Biochemist: The target is acyl carrier protein from Bacteroides.

Its sequence is: MDIKCEIISVIARTLNVEESVITMEMAAGDIEQWDSMGNVAILTTIENELNVDFPVEDLFELNTVGSIVNKVIELKNV

The starting antibody Fv is: VH: QITLKESGPTLVKPTQTLTLTCTFSGFSLSSSRVIISWIRQPPGKALEWLALILANDKWANNPSLKSRLTVTKDTSKNQVVLTMTNMDPVDTATYYCARYEDGIGFVYWGQGTLVTVSS VL: DIQMTQSPSSLSTSVGDRVTITCRASQGIYKRLAWYQQKPGKAPKLLIYEASKLQSGVASRFSGSGSGTDFTFTISSLQPEDVATYFCQQILGLPWTFGQGTKLEIK

A model of the two together, with the target as the first chain:
């Protein structure tokens, strides 16, 4: 499963929504479940499942599906 | 049972760095749902959220103050520390530490400490 | 940033009266809103969360309603111990932001 698919899966499971609702342009706040704590939970789950460590200063700037995917690709040195 | 208490200087001169410590009891920062925040209130004005820190050492600062704020923790001492650089008289406020409860808000607050910034 | 605007800024009324305070968000925040009470020299106390849910240990005369951008806080029958400043807070997004407060006094 590619990184995009893994990220969408984490977001869907963490927020308890269908994967089909999630788009690359979607951001925190675009659905009710994706509030401040929802975003923290998403990023923490990604760190654990994908074995990455987000920089502290990125944690609260990583708030779109696309930005999260791109950051994980960068951190995995791909 | 759950308590938080702010400590640190009450008078700071302009340009100095403020260091405040929040000492807490009745819980551990090991829970991923526990968030400790610093919040201030200038006399007679609205509350302003400053920063938060998570169990995993991740943190966030209010963008309006981002370059001036650092938050750290010492889990062995049950402490969270706020450092704020380049203090100015407009930073005079009561400073609180508080625990955010997921889906609810700030349920547990320290008593607050007034910090006055003047020559 | 999500701005929170409260109305009125102050209110003076009588014991037993119904008190209504409003809070408006600069963008939709669903029901991600909390209401606090703050007495002079004291830390805030959470009263209402998720716009309408009563926090444990809070008297039933306090209530909240609304969603989206417009929210209302109500005290059904004002009591002497309710003299305080009341304010809302959005908890949807960082930075978390607070209303400027409504100072409530008894005539």
């Amino acid at each position: 499963m590619d990184i995009k698919c893994e990220i969408i899966s984490v977001i869907a499971r963490t927020l308890n929504v269908e994967e089909s609702v999630i788009t690359m342009e979607m951001a925190a706040g675009d659905i009710e479940q994706w509030d401040s704590m929802g975003n923290v939970a998403i990023l923490t789950t990604i760190e654990n499942e994908l074995n990455v460590d987000f920089p502290v200063e990125d944690l609260f700037e990583l708030n779109t599906v696309g930005s999260i995917v791109n950051k994980v690709i960068e951190l995995k040195n791909v | 049972q759950i308590t938080l208490k702010e400590s640190g200087p009450t008078l700071v001169k302009p340009t100095q760095t403020l260091t405040l410590t929040c000492t807490f009891s009745g819980f551990s920062l090991s829970s991923s749902r526990v968030i400790i925040s610093w919040i201030r209130q200038p006399p007679g004005k609205a509350l302003e959220w400053l920063a938060l820190i998570l169990a995993n050492d991740k943190w966030a600062n209010n963008p309006s103050l981002k370059s001036r704020l650092t938050v750290t923790k010492d889990t062995s001492k049950n402490q969270v520390v706020l450092t704020m650089t380049n203090m100015d008289p407009v930073d005079t406020a009561t400073y609180y530490c508080a625990r955010y409860e997921d889906g609810i808000g700030f349920v547990y607050w320290g008593q607050g400490t007034l910090v006055t910034v003047s020559s | 940033d999500i701005q929170m605007t409260q109305s009125p800024s102050s209110l003076s009324t009588s014991v037993g009266d119904r008190v209504t305070i409003t809070c408006r968000a600069s963008q939709g925040i669903y029901k991600r809103l909390a209401w606090y009470q703050q007495k002079p020299g004291k830390a805030p106390k959470l009263l209402i969360y998720e716009a309408s849910k009563l926090q444990s240990g809070v008297a039933s005369r306090f209530s909240g309603s609304g969603s989206g951008t417009d929210f209302t806080f109500t005290i059904s029958s004002l009591q002497p111990e309710d003299v305080a400043t009341y304010f809302c807070q959005q908890i949807l997004g960082l930075p978390w932001t607070f209303g400027q407060g409504t100072k409530l006094e008894i005539k």

Where does the antibody sit?

Structural biologist: On helices and loops where acidic residues, including Asp35 and Glu47, accompany hydrophobic Met37, Val40 and Phe60. Antibody residues are marked VH or VL, unmarked ones are the target's, and numbering is sequential along each chain. All structures and outcomes here are computed, with none confirmed by experiment.

Biochemist: After the VL Leu94→Phe replacement, does predicted binding go down?

Structural biologist: No, it goes up. In CDR-L3, the leucine lies against Ser36 and Phe60. The larger ring keeps both and reaches Val40, probably filling this hydrophobic patch better. Nearby, VL Ile91 gains a backbone hydrogen bond to Ser36 and VL Trp96 meets Met37, while VH Lys66 loses its salt bridge to Glu61 and VH Asp102 leaves Met37. This becomes the best design so far, the base for each new candidate until displaced.

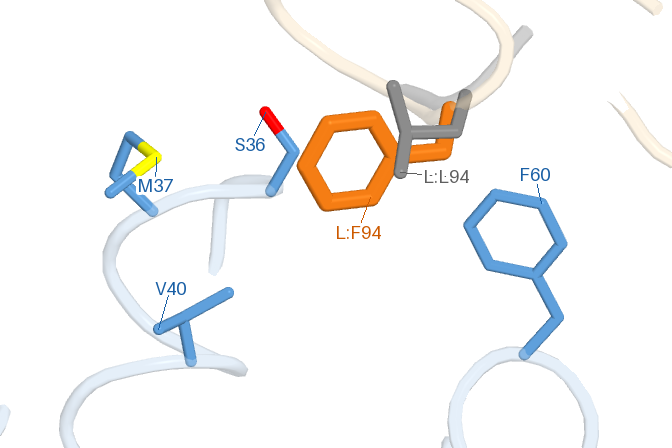
VL Leu94→Phe, with the old side chain gray, the new one orange, and target Ser36, Met37, Val40 and Phe60 blue. Dashes in these pictures mark polar contacts in a single prediction; the text counts only contacts that most of the models share.

Biochemist: Say whether VH Tyr100→Arg + VL Ile91→Phe raises predicted binding.

Structural biologist: It doesn't; it lowers it. VH Tyr100 in CDR-H3 rests against Met37, which the arginine hardly reaches. In CDR-L3, VL Phe91 retains the backbone hydrogen bond to Ser36. Losing aromatic packing on the methionine may be the cost, but the two replacements' effects cannot be separated. Neither is kept.

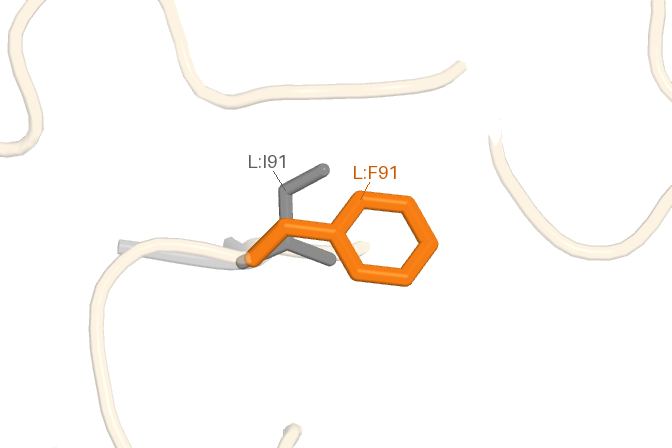
VL Ile91→Phe, with no target residue near enough to be drawn.

Biochemist: Is predicted binding diminished in the VL Tyr30→Glu candidate?

Structural biologist: Yes, greatly. This CDR-L1 tyrosine hydrogen-bonds to the Gly29 backbone and lies along Ile31 and Glu32. With glutamate, the complex cannot be placed reliably. Presumably, removing the ring and bringing negative charge to an acidic loop both hurt. The tyrosine stays.

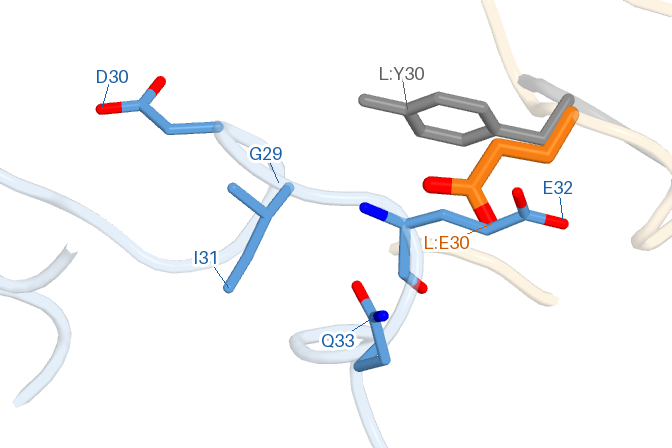
VL Tyr30→Glu, laid onto the earlier design's pose, beside target residues Gly29 through Gln33.

Biochemist: With VH Lys58→Leu + VL Leu92→Phe, does modelled binding fall?

Structural biologist: Yes, it falls sharply. VH Lys58 in CDR-H2 forms salt bridges with Glu47 and Asp53 and a hydrogen bond to the Phe54 backbone. VL Leu92 in CDR-L3 touches Asp35 and bonds to Ser36, backbone to backbone. The candidate has no dependable pose. Leucine cannot supply the lysine's polar contacts, though the bulkier phenylalanine could contribute too. Both are dropped.

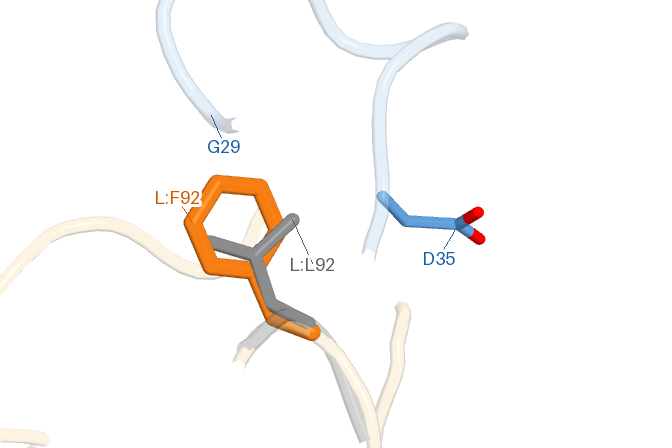
VL Leu92→Phe, overlaid on the earlier design's pose, near target Gly29 and Asp35.

Biochemist: Tell me whether VH Trp59→Phe raises predicted binding.

Structural biologist: It doesn't; the prediction is flat. Either ring at this CDR-H2 position leans on Val56, so tryptophan's extra bulk seems unnecessary. The best design so far is unchanged.

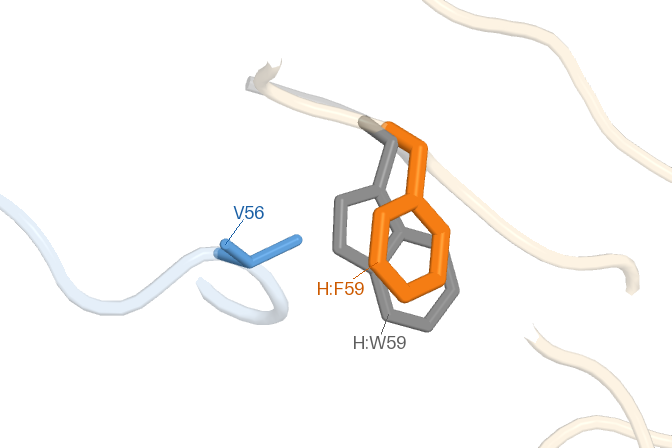
VH Trp59→Phe beside target Val56.

Biochemist: Is computed binding diminished by VL Arg32→Pro?

Structural biologist: Yes, severely. The CDR-L1 arginine makes salt bridges with Glu32 and Asp35 and hydrogen-bonds to the Glu32 backbone. Proline offers neither charge nor a hydrogen-bond donor and might also distort the loop, though the modelled complex is too uncertain to show new contacts. The arginine is retained.

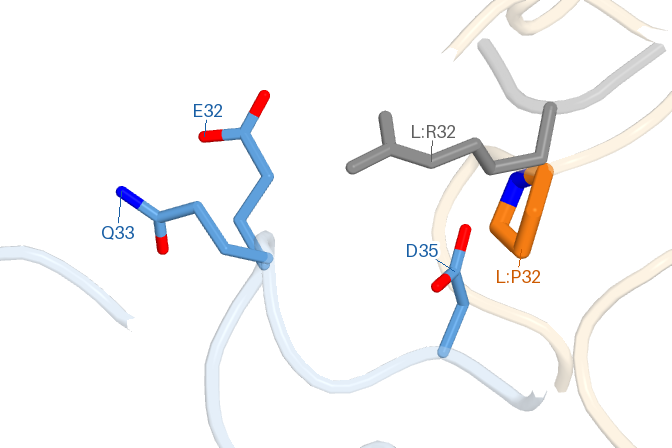
VL Arg32→Pro with target Glu32, Gln33 and Asp35.

Biochemist: After VL Ile91→Arg, does predicted binding go down?

Structural biologist: No, it rises instead. The isoleucine engages Ser36 through a backbone hydrogen bond. Arginine preserves that and adds a salt bridge to Asp35, which also pairs with VL Arg32. This acidic loop apparently welcomes another positive charge. The candidate is now the best design so far.

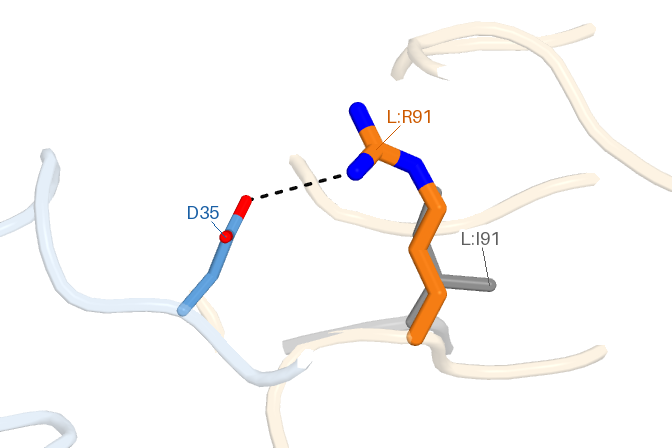
VL Ile91→Arg beside target Asp35.

Biochemist: Say whether VH Lys58→Asn strengthens modelled binding.

Structural biologist: It doesn't; it weakens it greatly, and no trustworthy arrangement of the complex emerges. Asparagine can hydrogen-bond, but it is short and neutral, so the likely cause is losing the salt bridges to Glu47 and Asp53. Lysine stays.

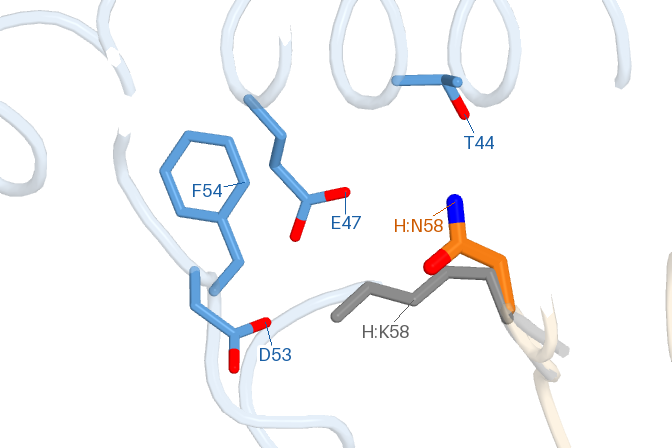
VH Lys58→Asn, laid onto the earlier design's pose, with target Thr44, Glu47, Asp53 and Phe54.

Biochemist: Is predicted binding diminished in the VH Lys58→Glu candidate?

Structural biologist: Yes, heavily, and again the placement is uncertain. Reversing the charge would put a carboxylate next to Glu47 and Asp53, plausibly turning attraction into repulsion. The replacement is set aside.

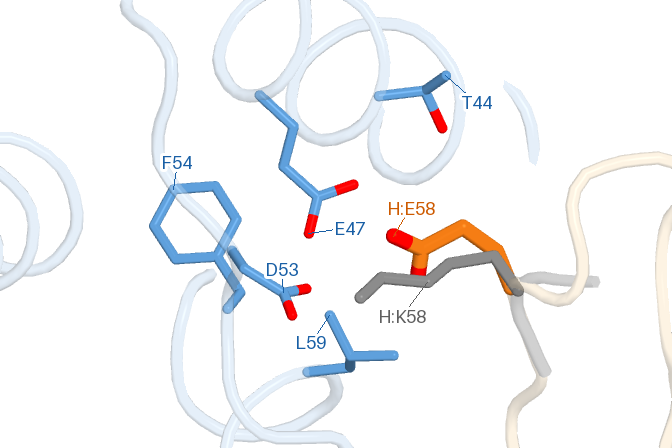
VH Lys58→Glu, overlaid on the earlier design's pose, with target Thr44, Glu47, Asp53, Phe54 and Leu59.

Biochemist: Does computed binding drop after VL Gly93→Leu?

Structural biologist: No, it goes up. This CDR-L3 glycine only grazes Ser36, whereas leucine reaches Ala28. The gain probably comes from adding nonpolar contact at a position without a side chain. It joins VL Phe94 and VL Arg91 in the best design so far.

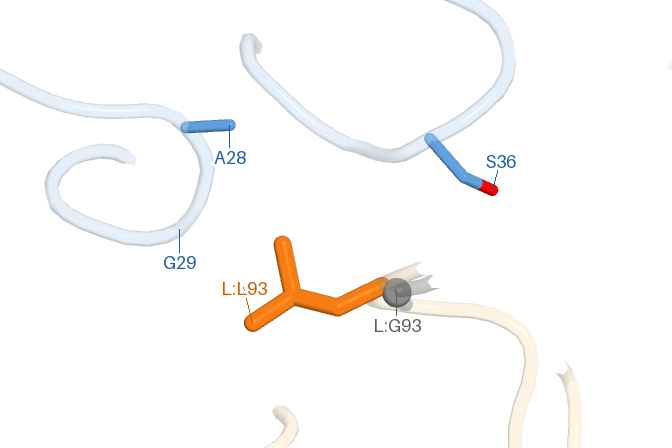
VL Gly93→Leu with target Ala28, Gly29 and Ser36.

Biochemist: Tell me whether VH Trp59→Glu raises predicted binding.

Structural biologist: It doesn't; it stays about level. Glutamate still lies against Val56, as tryptophan does. Since phenylalanine is tolerated too, this contact seems to ask little of the side chain. Tryptophan remains.

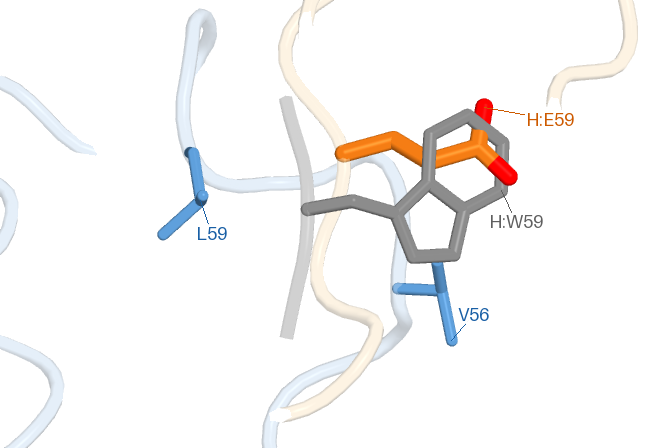
VH Trp59→Glu near target Val56 and Leu59.

Biochemist: Is modelled binding diminished with VL Phe94→Asp?

Structural biologist: Yes, diminished. Aspartate still touches Phe60 and makes a backbone hydrogen bond to Ser36, but gives up the ring's packing against Ser36 and Val40. Elsewhere, VH Leu54 meets Leu59, VH Asp102 meets Met37, and a backbone hydrogen bond to Ser36 shifts from VL Arg91 to VL Leu92. Those adjustments apparently cannot offset a small, charged residue on a hydrophobic patch. Phenylalanine is kept.

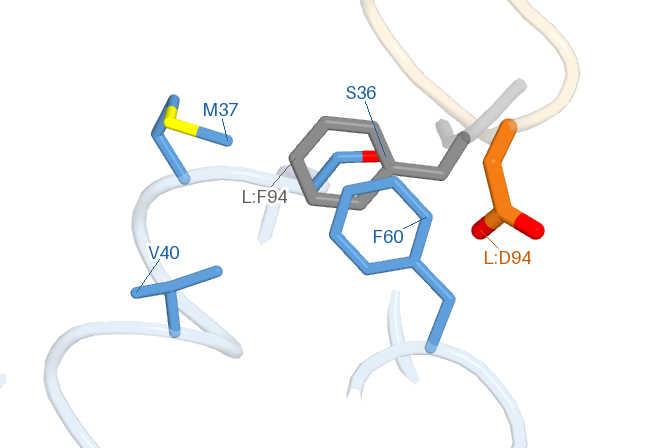
VL Phe94→Asp with target Ser36, Met37, Val40 and Phe60.

Biochemist: With VL Leu93 now present, does VH Lys58→Asn send predicted binding down?

Structural biologist: Yes, far down. Here the new contacts can be read: asparagine touches Thr44 and hydrogen-bonds to Glu47, but both salt bridges are gone. VL Leu92 and VL Phe94 gain backbone hydrogen bonds to Ser36, while VL Arg91 loses its own. A neutral hydrogen bond seems a poor substitute for charge pairing, so lysine stays.

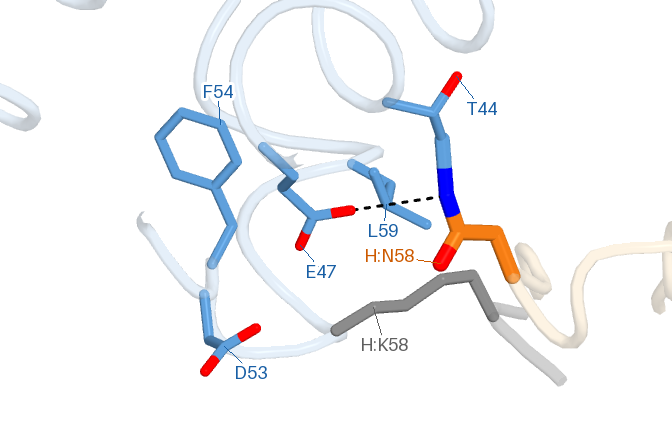
VH Lys58→Asn among target Thr44, Glu47, Asp53, Phe54 and Leu59.

Biochemist: Say whether VH Ala60→Ile + VH Asn61→Ala raises predicted binding.

Structural biologist: It does. Both sit in CDR-H2. VH Ala60 contacts only Phe60, while isoleucine covers Leu59 as well, and VL Pro95 now also meets Phe60. VH position 61 merely brushes Phe60 before and after. Broader hydrophobic packing is a plausible reason, although neither replacement is tested alone. Both enter the best design so far.

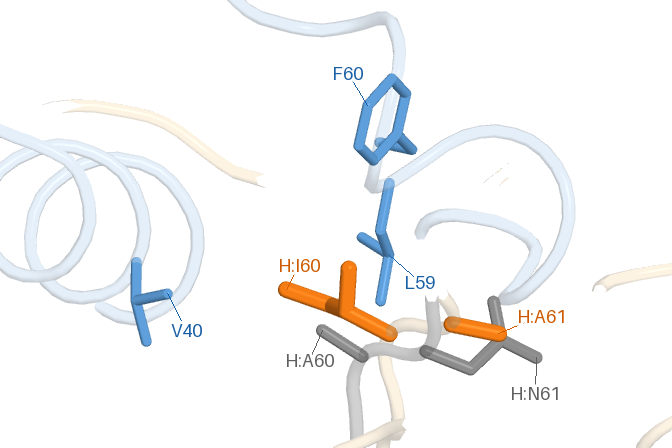
VH Ala60→Ile + VH Asn61→Ala with target Val40, Leu59 and Phe60.

Biochemist: Is computed binding diminished in the VH Ala61→Leu candidate?

Structural biologist: No, it is about the same. Leucine, like alanine, scarcely reaches Phe60, so the added bulk appears to find no partner. VH Ile60 loses its contact with Leu59 at no evident cost, which cautions against crediting that contact alone for the preceding gain. Alanine stays.

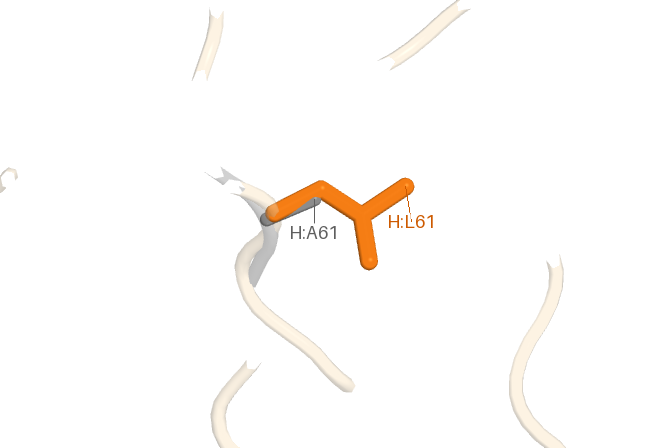
VH Ala61→Leu, with no target residue close enough to be drawn.

Biochemist: Which design ranks best overall?

Structural biologist: The one carrying VH Ala60→Ile + VH Asn61→Ala + VL Ile91→Arg + VL Gly93→Leu + VL Leu94→Phe. Its predicted binding is far better than the starting design's, and its interface is modelled with confidence.

Its sequence is: VH: QITLKESGPTLVKPTQTLTLTCTFSGFSLSSSRVIISWIRQPPGKALEWLALILANDKWIANPSLKSRLTVTKDTSKNQVVLTMTNMDPVDTATYYCARYEDGIGFVYWGQGTLVTVSS VL: DIQMTQSPSSLSTSVGDRVTITCRASQGIYKRLAWYQQKPGKAPKLLIYEASKLQSGVASRFSGSGSGTDFTFTISSLQPEDVATYFCQQRLLFPWTFGQGTKLEIK

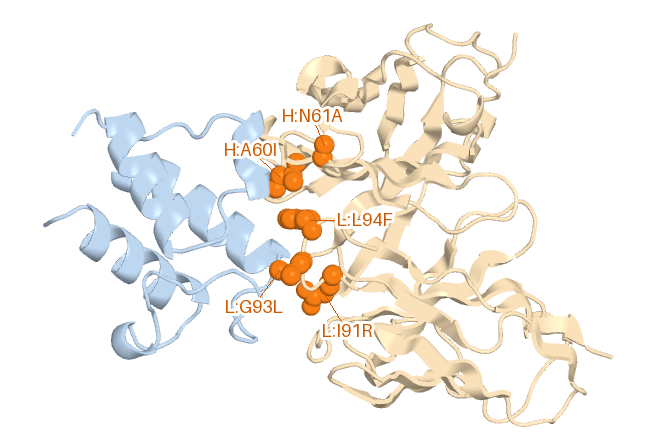
The whole final complex, target pale blue and binder pale orange, with side chains that differ from the start as orange spheres.

Biochemist: What does this target want from a binder?

Structural biologist: The predictions favor positive side chains at two acidic areas: VH Lys58 facing Glu47 and Asp53, and VL Arg32 with VL Arg91 around Glu32 and Asp35. They also favor aromatic or sizeable nonpolar residues for packing: VL Tyr30 along Ile31, VL Leu93 on Ala28, and VL Phe94 across Val40 and Phe60. VH Tyr100 on Met37, VL Leu92 on Asp35, and VH Ile60 on Phe60 with VH Ala61 alongside are supported only by paired replacements. VH positions 59 and 61 tolerate the single changes tried. The predictions argue against removing the charge at VH 58, placing proline at VL 32, or trading the rings at VL 30 and VL 94 for acidic side chains.